Q: A helical leucine with two nanobody rings resting against it marks this site in the starting model. The target is a phosphoribosyltransferase from Bacteroides.

The target sequence is: MKEGHVVSLTAKLFSLAMSRIYTITDKKGNSILIPIPASTRDRHMQRFSYFCHLLSERTGIRNGYNAIQIESDRAELKGVRNVDKIFNLKFNPSLFSDKQVILIDDVLNSGTGFIQIKRKLIDLGAKSVIGVFLVKTKEEE

The starting nanobody is: DVQLQESGGGLVQAGGSLRLSCAASGSVSSLDVMGWWRQAPGKEREFVARILNSGSTKLADSVKGRFTISIDSAENTLALQMNRLKPEDTAVYYCFAYDGNDYWGQGTQVTVSS

Predicted complex (target, then binder):
Amino acid sequence: MKEGHVVSLTAKLFSLAMSRIYTITDKKGNSILIPIPASTRDRHMQRFSYFCHLLSERTGIRNGYNAIQIESDRAELKGVRNVDKIFNLKFNPSLFSDKQVILIDDVLNSGTGFIQIKRKLIDLGAKSVIGVFLVKTKEEE
Amino acid sequence: DVQLQESGGGLVQAGGSLRLSCAASGSVSSLDVMGWWRQAPGKEREFVARILNSGSTKLADSVKGRFTISIDSAENTLALQMNRLKPEDTAVYYCFAYDGNDYWGQGTQVTVSS
């Protein structure tokens, strides 16, 4: 039951991601798909590893799953400021510099985390960042 | 832990040139990114230029054609050549580096008079 619900939600999220990416005008050649990191390495891999692979194959857009790596789970870093959502991340700028980043956002972490990651990607050399949100808003139902 | 020290700022007339330097305490080859950011009074810090350890560079649109970024690995320094300076280039310029942690210099003032 729980596994079936997770699979169903993943399929819905994939369909939504494909729909949103289809509307982006500059999605090939100089673009890269990057998922918003989950809270732990294991959760991140389970959620995004295969998802980004399939999305990259279907769209032809470069797979950036490894462009942001989780160096430690958040609970391991004492003294880190509680509003800093990116303290445990290492960015790999060679993968996204001068590219349009298509940042795939998880509903559980949207808002502050998205803003901080977008700012960091730009700071490290991304050409632009366009968010693809995997949660339908009321307006999109 | 990398320490960065900027030099070369100053006062210059519009149309003039300045060269900023940034000395790094660690090897520049171990850094993923080095670059320059600037901050005018009352404004947020903004991107100017960056260089990857591969030699790939990017400049902000507002400085393309006027500024050049380079690394001298033998001297372990980052440079920013600023030509055809404009009053809107007036800011504190910060050297920046990234290896998984952010490193910032103390900043050097550049003032362009009209």

How should I read the comparisons?

A: Every structure and binding effect here comes from computation, with nothing measured. Each candidate is made from the incumbent, the best design so far, and judged against it. Numbering runs sequentially along each chain, without an antibody scheme, and edits are always to the binder.

Q: The first candidate is L52K+F96R. In CDR2, L52 grazes target P93, S94 and S97, while F96 in CDR3 rests on target L124. What happens?

A: It underperforms the start in silico, and no reliable bound arrangement emerges. A charged arginine may be a poor partner for leucine, but either edit could be responsible.

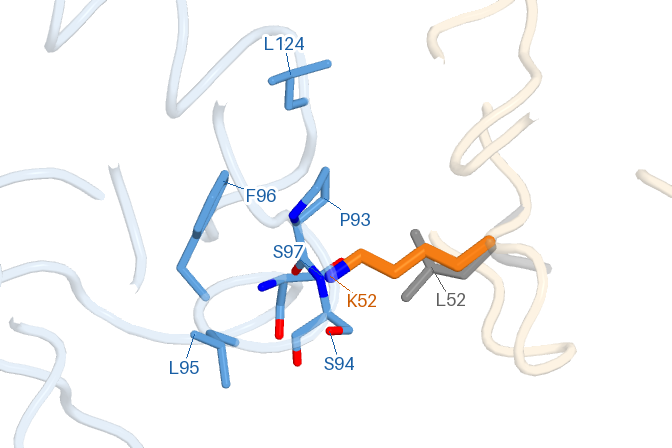
L52K overlaid on the earlier pose near target P93, S94 and S97, with the old side chain gray, the new one orange and target residues blue. Throughout, dashed lines are the polar contacts of just the one model drawn; only those that persist from model to model count as bonds in the text.

Q: What about D32Y+Y98W? D32 in CDR1 forms a salt bridge with target K90. Y98 in CDR3 hydrogen-bonds to the backbone of target F91 and lies against F91, K120 and L124.

A: The pair is predicted to be deleterious. Its placement is uncertain, but it removes both a negative charge and a hydroxyl, and bigger rings may be no substitute.

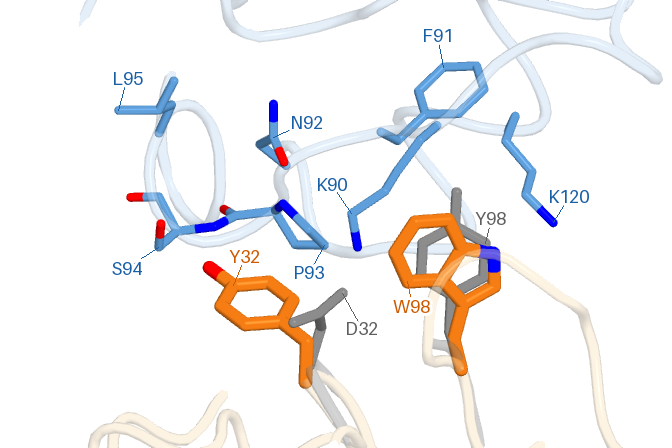
D32Y+Y98W overlaid on the earlier pose near target K90, F91 and K120.

Q: Binder D102, in CDR3, makes a salt bridge with target K120. How does D102G fare?

A: It underperforms in silico, without a dependable pose. Glycine cannot pair with lysine and also loosens the backbone, and either effect could account for the loss.

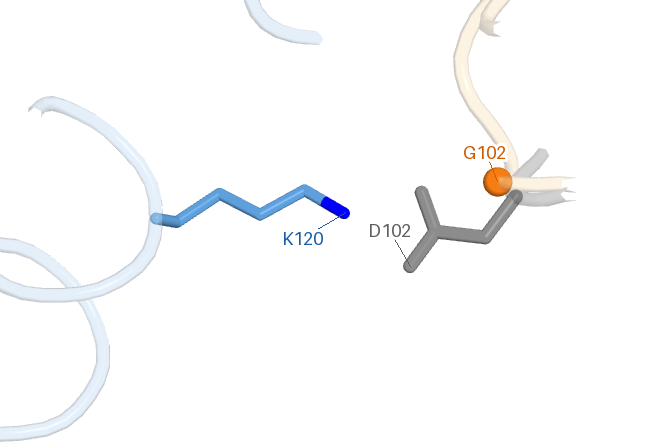
D102G overlaid on the earlier pose beside target K120.

Q: And K58L+Y98R? K58 in CDR2 touches target D98 and hydrogen-bonds to the backbone of G125 and A126. The binder's Y98 sits against target F91, K120 and L124.

A: The predicted effect is deleterious, and the new contacts are unresolved. Two hydrogen-bonding side chains are replaced together, so the blame cannot be divided.

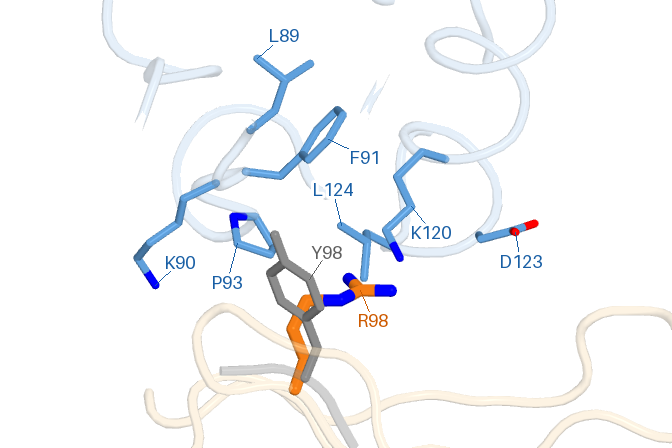
Y98R, from K58L+Y98R, overlaid on the earlier pose near target F91, K120 and L124.

Q: What does Y98R do alone, replacing that same tyrosine beside target F91?

A: It also underperforms in silico, so the start remains the incumbent. No clear pose emerges. A flexible, positive side chain probably suits this largely nonpolar patch less than a ring does, especially next to target K120.

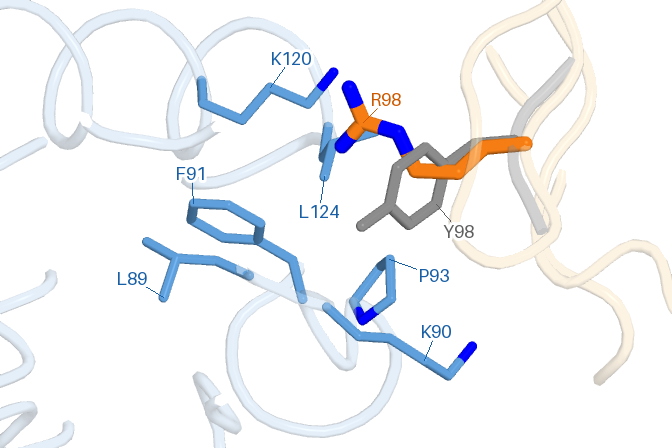
Y98R overlaid on the earlier pose near target F91, P93, K120 and L124.

Q: R50 in CDR2 hydrogen-bonds to target S97 and forms a salt bridge with target D98. What comes of R50F?

A: It is predicted to be beneficial and becomes the incumbent. F50 gives up both polar contacts and settles against target L124. Exposed salt bridges often contribute little because water competes for the charges, so covering more of the leucine may be the better trade.

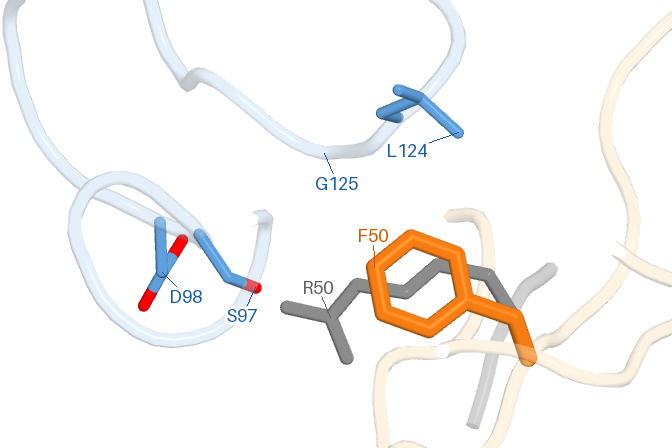
R50F with target S97, D98, L124 and G125.

Q: With F50 in place, binder K58 hydrogen-bonds to the backbone of target G125. What about K58N?

A: It underperforms by a wide margin in silico and cannot be placed with confidence. In this incumbent, the shorter, neutral asparagine may be unable to replace lysine's reach or charge.

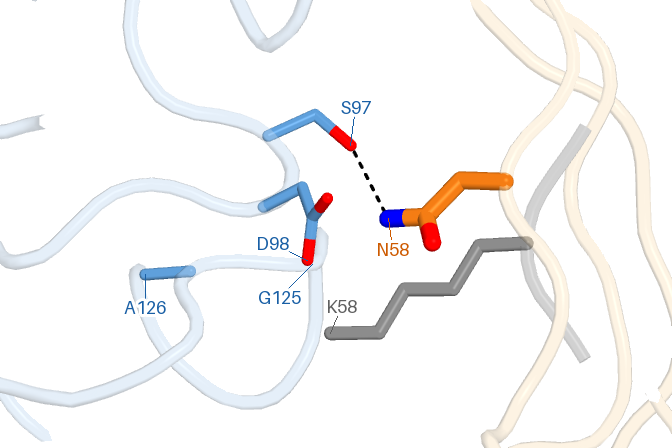
K58N with target S97, D98, G125 and A126.

Q: Y98F removes the hydroxyl from the tyrosine that bonds to target F91's backbone and touches K120 and L124. What is the result?

A: The edit is predicted to be strongly deleterious, leaving no trustworthy pose. Since the ring is retained, the hydroxyl appears to matter, probably because its bond to the target backbone holds CDR3 in position.

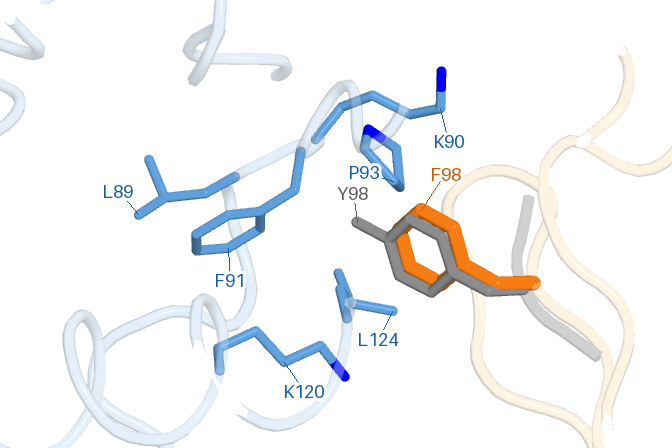
Y98F overlaid on the earlier pose near target F91, K120 and L124.

Q: How about D32T+F50Y? D32 pairs with target K90, and F50 leans on target L124.

A: This candidate falls far behind the incumbent in silico, and its geometry is uncertain. Threonine cannot keep the salt bridge, and tyrosine brings a polar group toward the leucine. Either change might be costly.

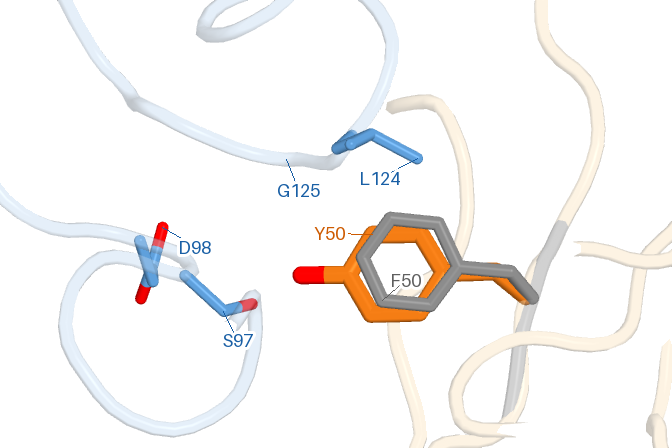
F50Y overlaid on the earlier pose near target S97, D98, L124 and G125.

Q: K58L+D99R changes the lysine bonded to target G125's backbone and a CDR3 aspartate that just brushes target K90. How does it compare?

A: It is predicted to be highly deleterious, with no settled arrangement. Leucine's side chain cannot hydrogen-bond, and arginine might repel target K90, but neither effect is isolated.

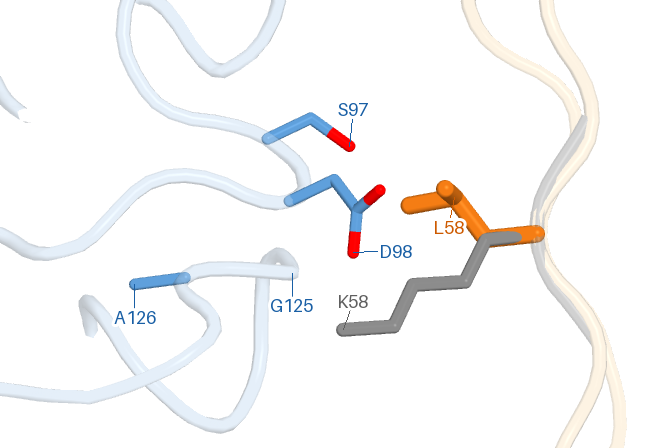
K58L overlaid on the earlier pose near target D98, G125 and A126.

Q: What of D32T+Y98I, which changes the partner of target K90 and the ring against target F91, K120 and L124?

A: It underperforms heavily in silico, and its contacts cannot be read reliably. The new side chains can supply neither the salt bridge nor the bond to the target backbone, which plausibly explains the drop.

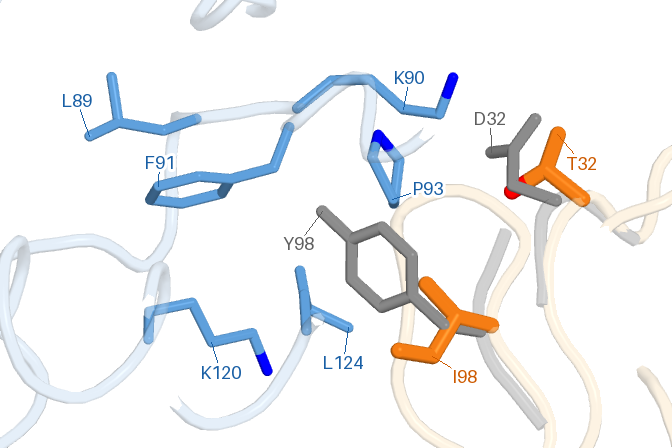
D32T+Y98I overlaid on the earlier pose near target K90, F91 and L124.

Q: The incumbent still carries only R50F, and its L52 touches target S94. What does L52Y do?

A: It outperforms the incumbent by a wide margin in silico and is carried forward. Y52 lies across target P93, S94 and S97 and hydrogen-bonds to the backbone of L124. Binder D32 also takes over from V33 in touching target P93. Tyrosine seems to suit this position because its ring covers more surface while its hydroxyl reaches a backbone partner.

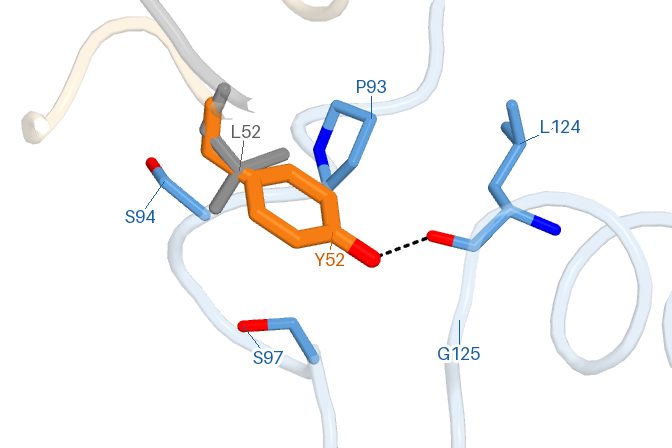
L52Y with target P93, S94, S97 and L124.

Q: Y52Q+N53Q replaces that tyrosine, which spans target P93 to L124, and a neighbor that skims target S94. What follows?

A: A large deleterious effect is predicted, with no convincing pose. Glutamine can hydrogen-bond but lacks a broad ring, which may be the trouble, although N53Q could contribute.

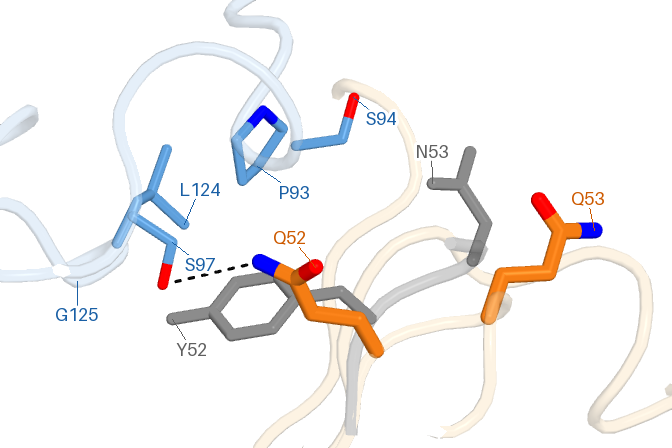
Y52Q+N53Q with target P93, S94, S97 and L124.

Q: And S54D+K58N? S54 in CDR2 scarcely reaches target S94. K58 now forms a salt bridge with target D98, touches G125 and bonds to its backbone.

A: The pair is predicted to be beneficial and joins R50F+L52Y in the incumbent. N58 loses the salt bridge but hydrogen-bonds to target S97 and the G125 backbone. Binder F50 gains contact with target G125, and Y52 gains a hydrogen bond to target S97. D54 still only grazes the target, so its contacts explain little.

K58N alone is strongly deleterious in the earlier prediction, so context matters. Asparagine may need Y52, D54 or both in order to fit.

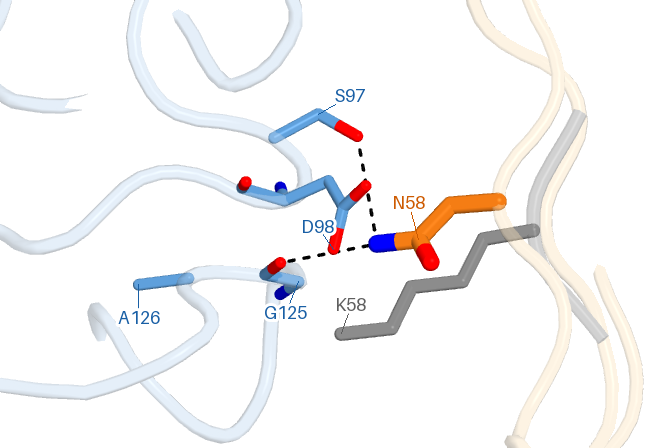
K58N, from S54D+K58N, with target S97, D98, G125 and A126.

Q: D54S+F96I restores the serine at the fringe of target S94 and replaces a binder ring on target L124. How does that go?

A: In silico it underperforms badly, and its placement is unclear. Isoleucine may cover the leucine less well, or binder N58 may depend on D54. This candidate cannot distinguish the two.

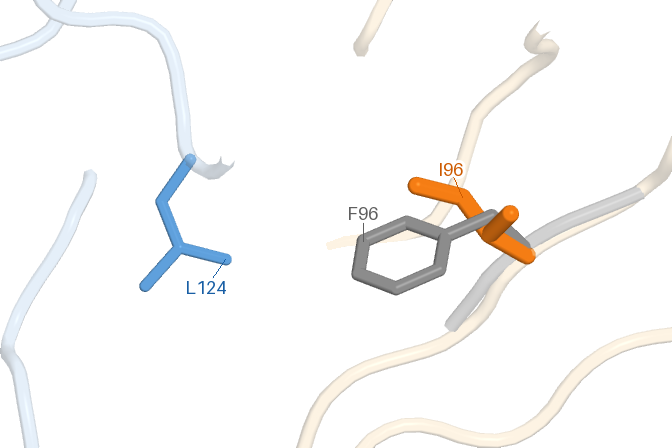
F96I overlaid on the earlier pose beside target L124.

Q: What about Y98D+D102G? Y98 now touches target F91, P93, K120 and L124 and keeps its backbone bond, while D102 pairs with target K120.

A: The combination is predicted to be severely deleterious and yields no reliable pose. Offering an aspartate at binder position 98 apparently cannot make up for losing the tyrosine and the existing salt bridge.

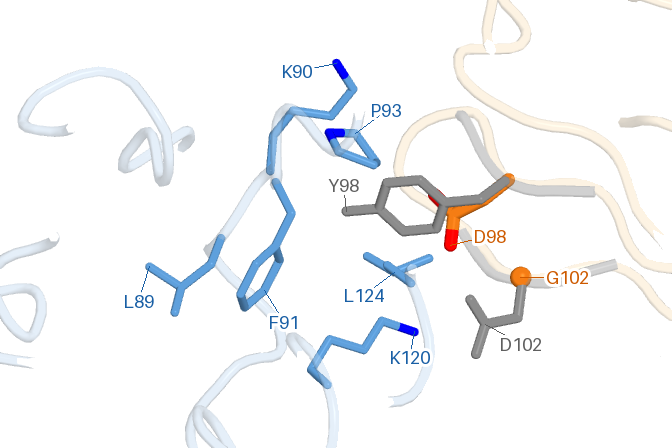
Y98D+D102G overlaid on the earlier pose near target F91, K120 and L124.

Q: Binder N58 hydrogen-bonds to target S97 and the backbone of G125. What does N58F bring?

A: It greatly underperforms in silico, so N58 stays. The new contacts are uncertain, but phenylalanine can form neither hydrogen bond and may crowd these target loops.

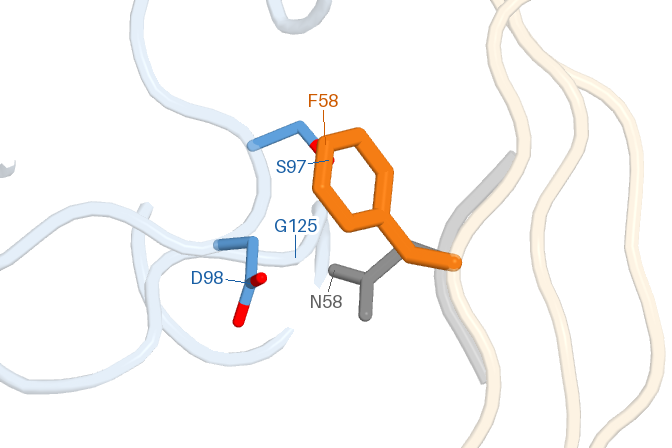
N58F overlaid on the earlier pose near target S97, D98 and G125.

Q: Which design is best overall?

A: The one carrying R50F+L52Y+S54D+K58N, all in CDR2. It far outperforms the start in silico, though its interface is predicted with only moderate confidence.

Its sequence is: DVQLQESGGGLVQAGGSLRLSCAASGSVSSLDVMGWWRQAPGKEREFVAFIYNDGSTNLADSVKGRFTISIDSAENTLALQMNRLKPEDTAVYYCFAYDGNDYWGQGTQVTVSS

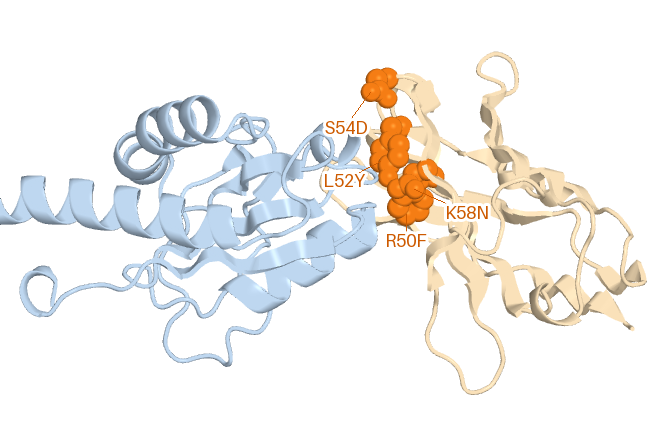
The final complex, with the target pale blue, the binder pale orange and side chains that differ from the start as orange spheres.

Q: What does this target want from a binder?

A: The predictions favor aromatic rings around target L124 and P93, held by hydrogen bonds to the target backbone. On the binder, that means phenylalanine at 50 and tyrosine at 52 and 98, each supported by a single edit. They also favor aspartate at 102, facing target K120, and a hydrogen-bonding side chain at 58, facing target G125. Lysine serves there, and asparagine is favored only in the company of Y52 and D54.

Binder D32 against target K90 and binder F96 against target L124 look worth keeping, although neither is edited alone. Framework W37 touches target D123 but is untested.

The predictions argue against replacing binder Y98, even with phenylalanine, putting glycine at 102, or making 58 hydrophobic. Added nonpolar surface seems to help over the target's leucine and proline, while the neighboring backbone and lysines call for polar partners.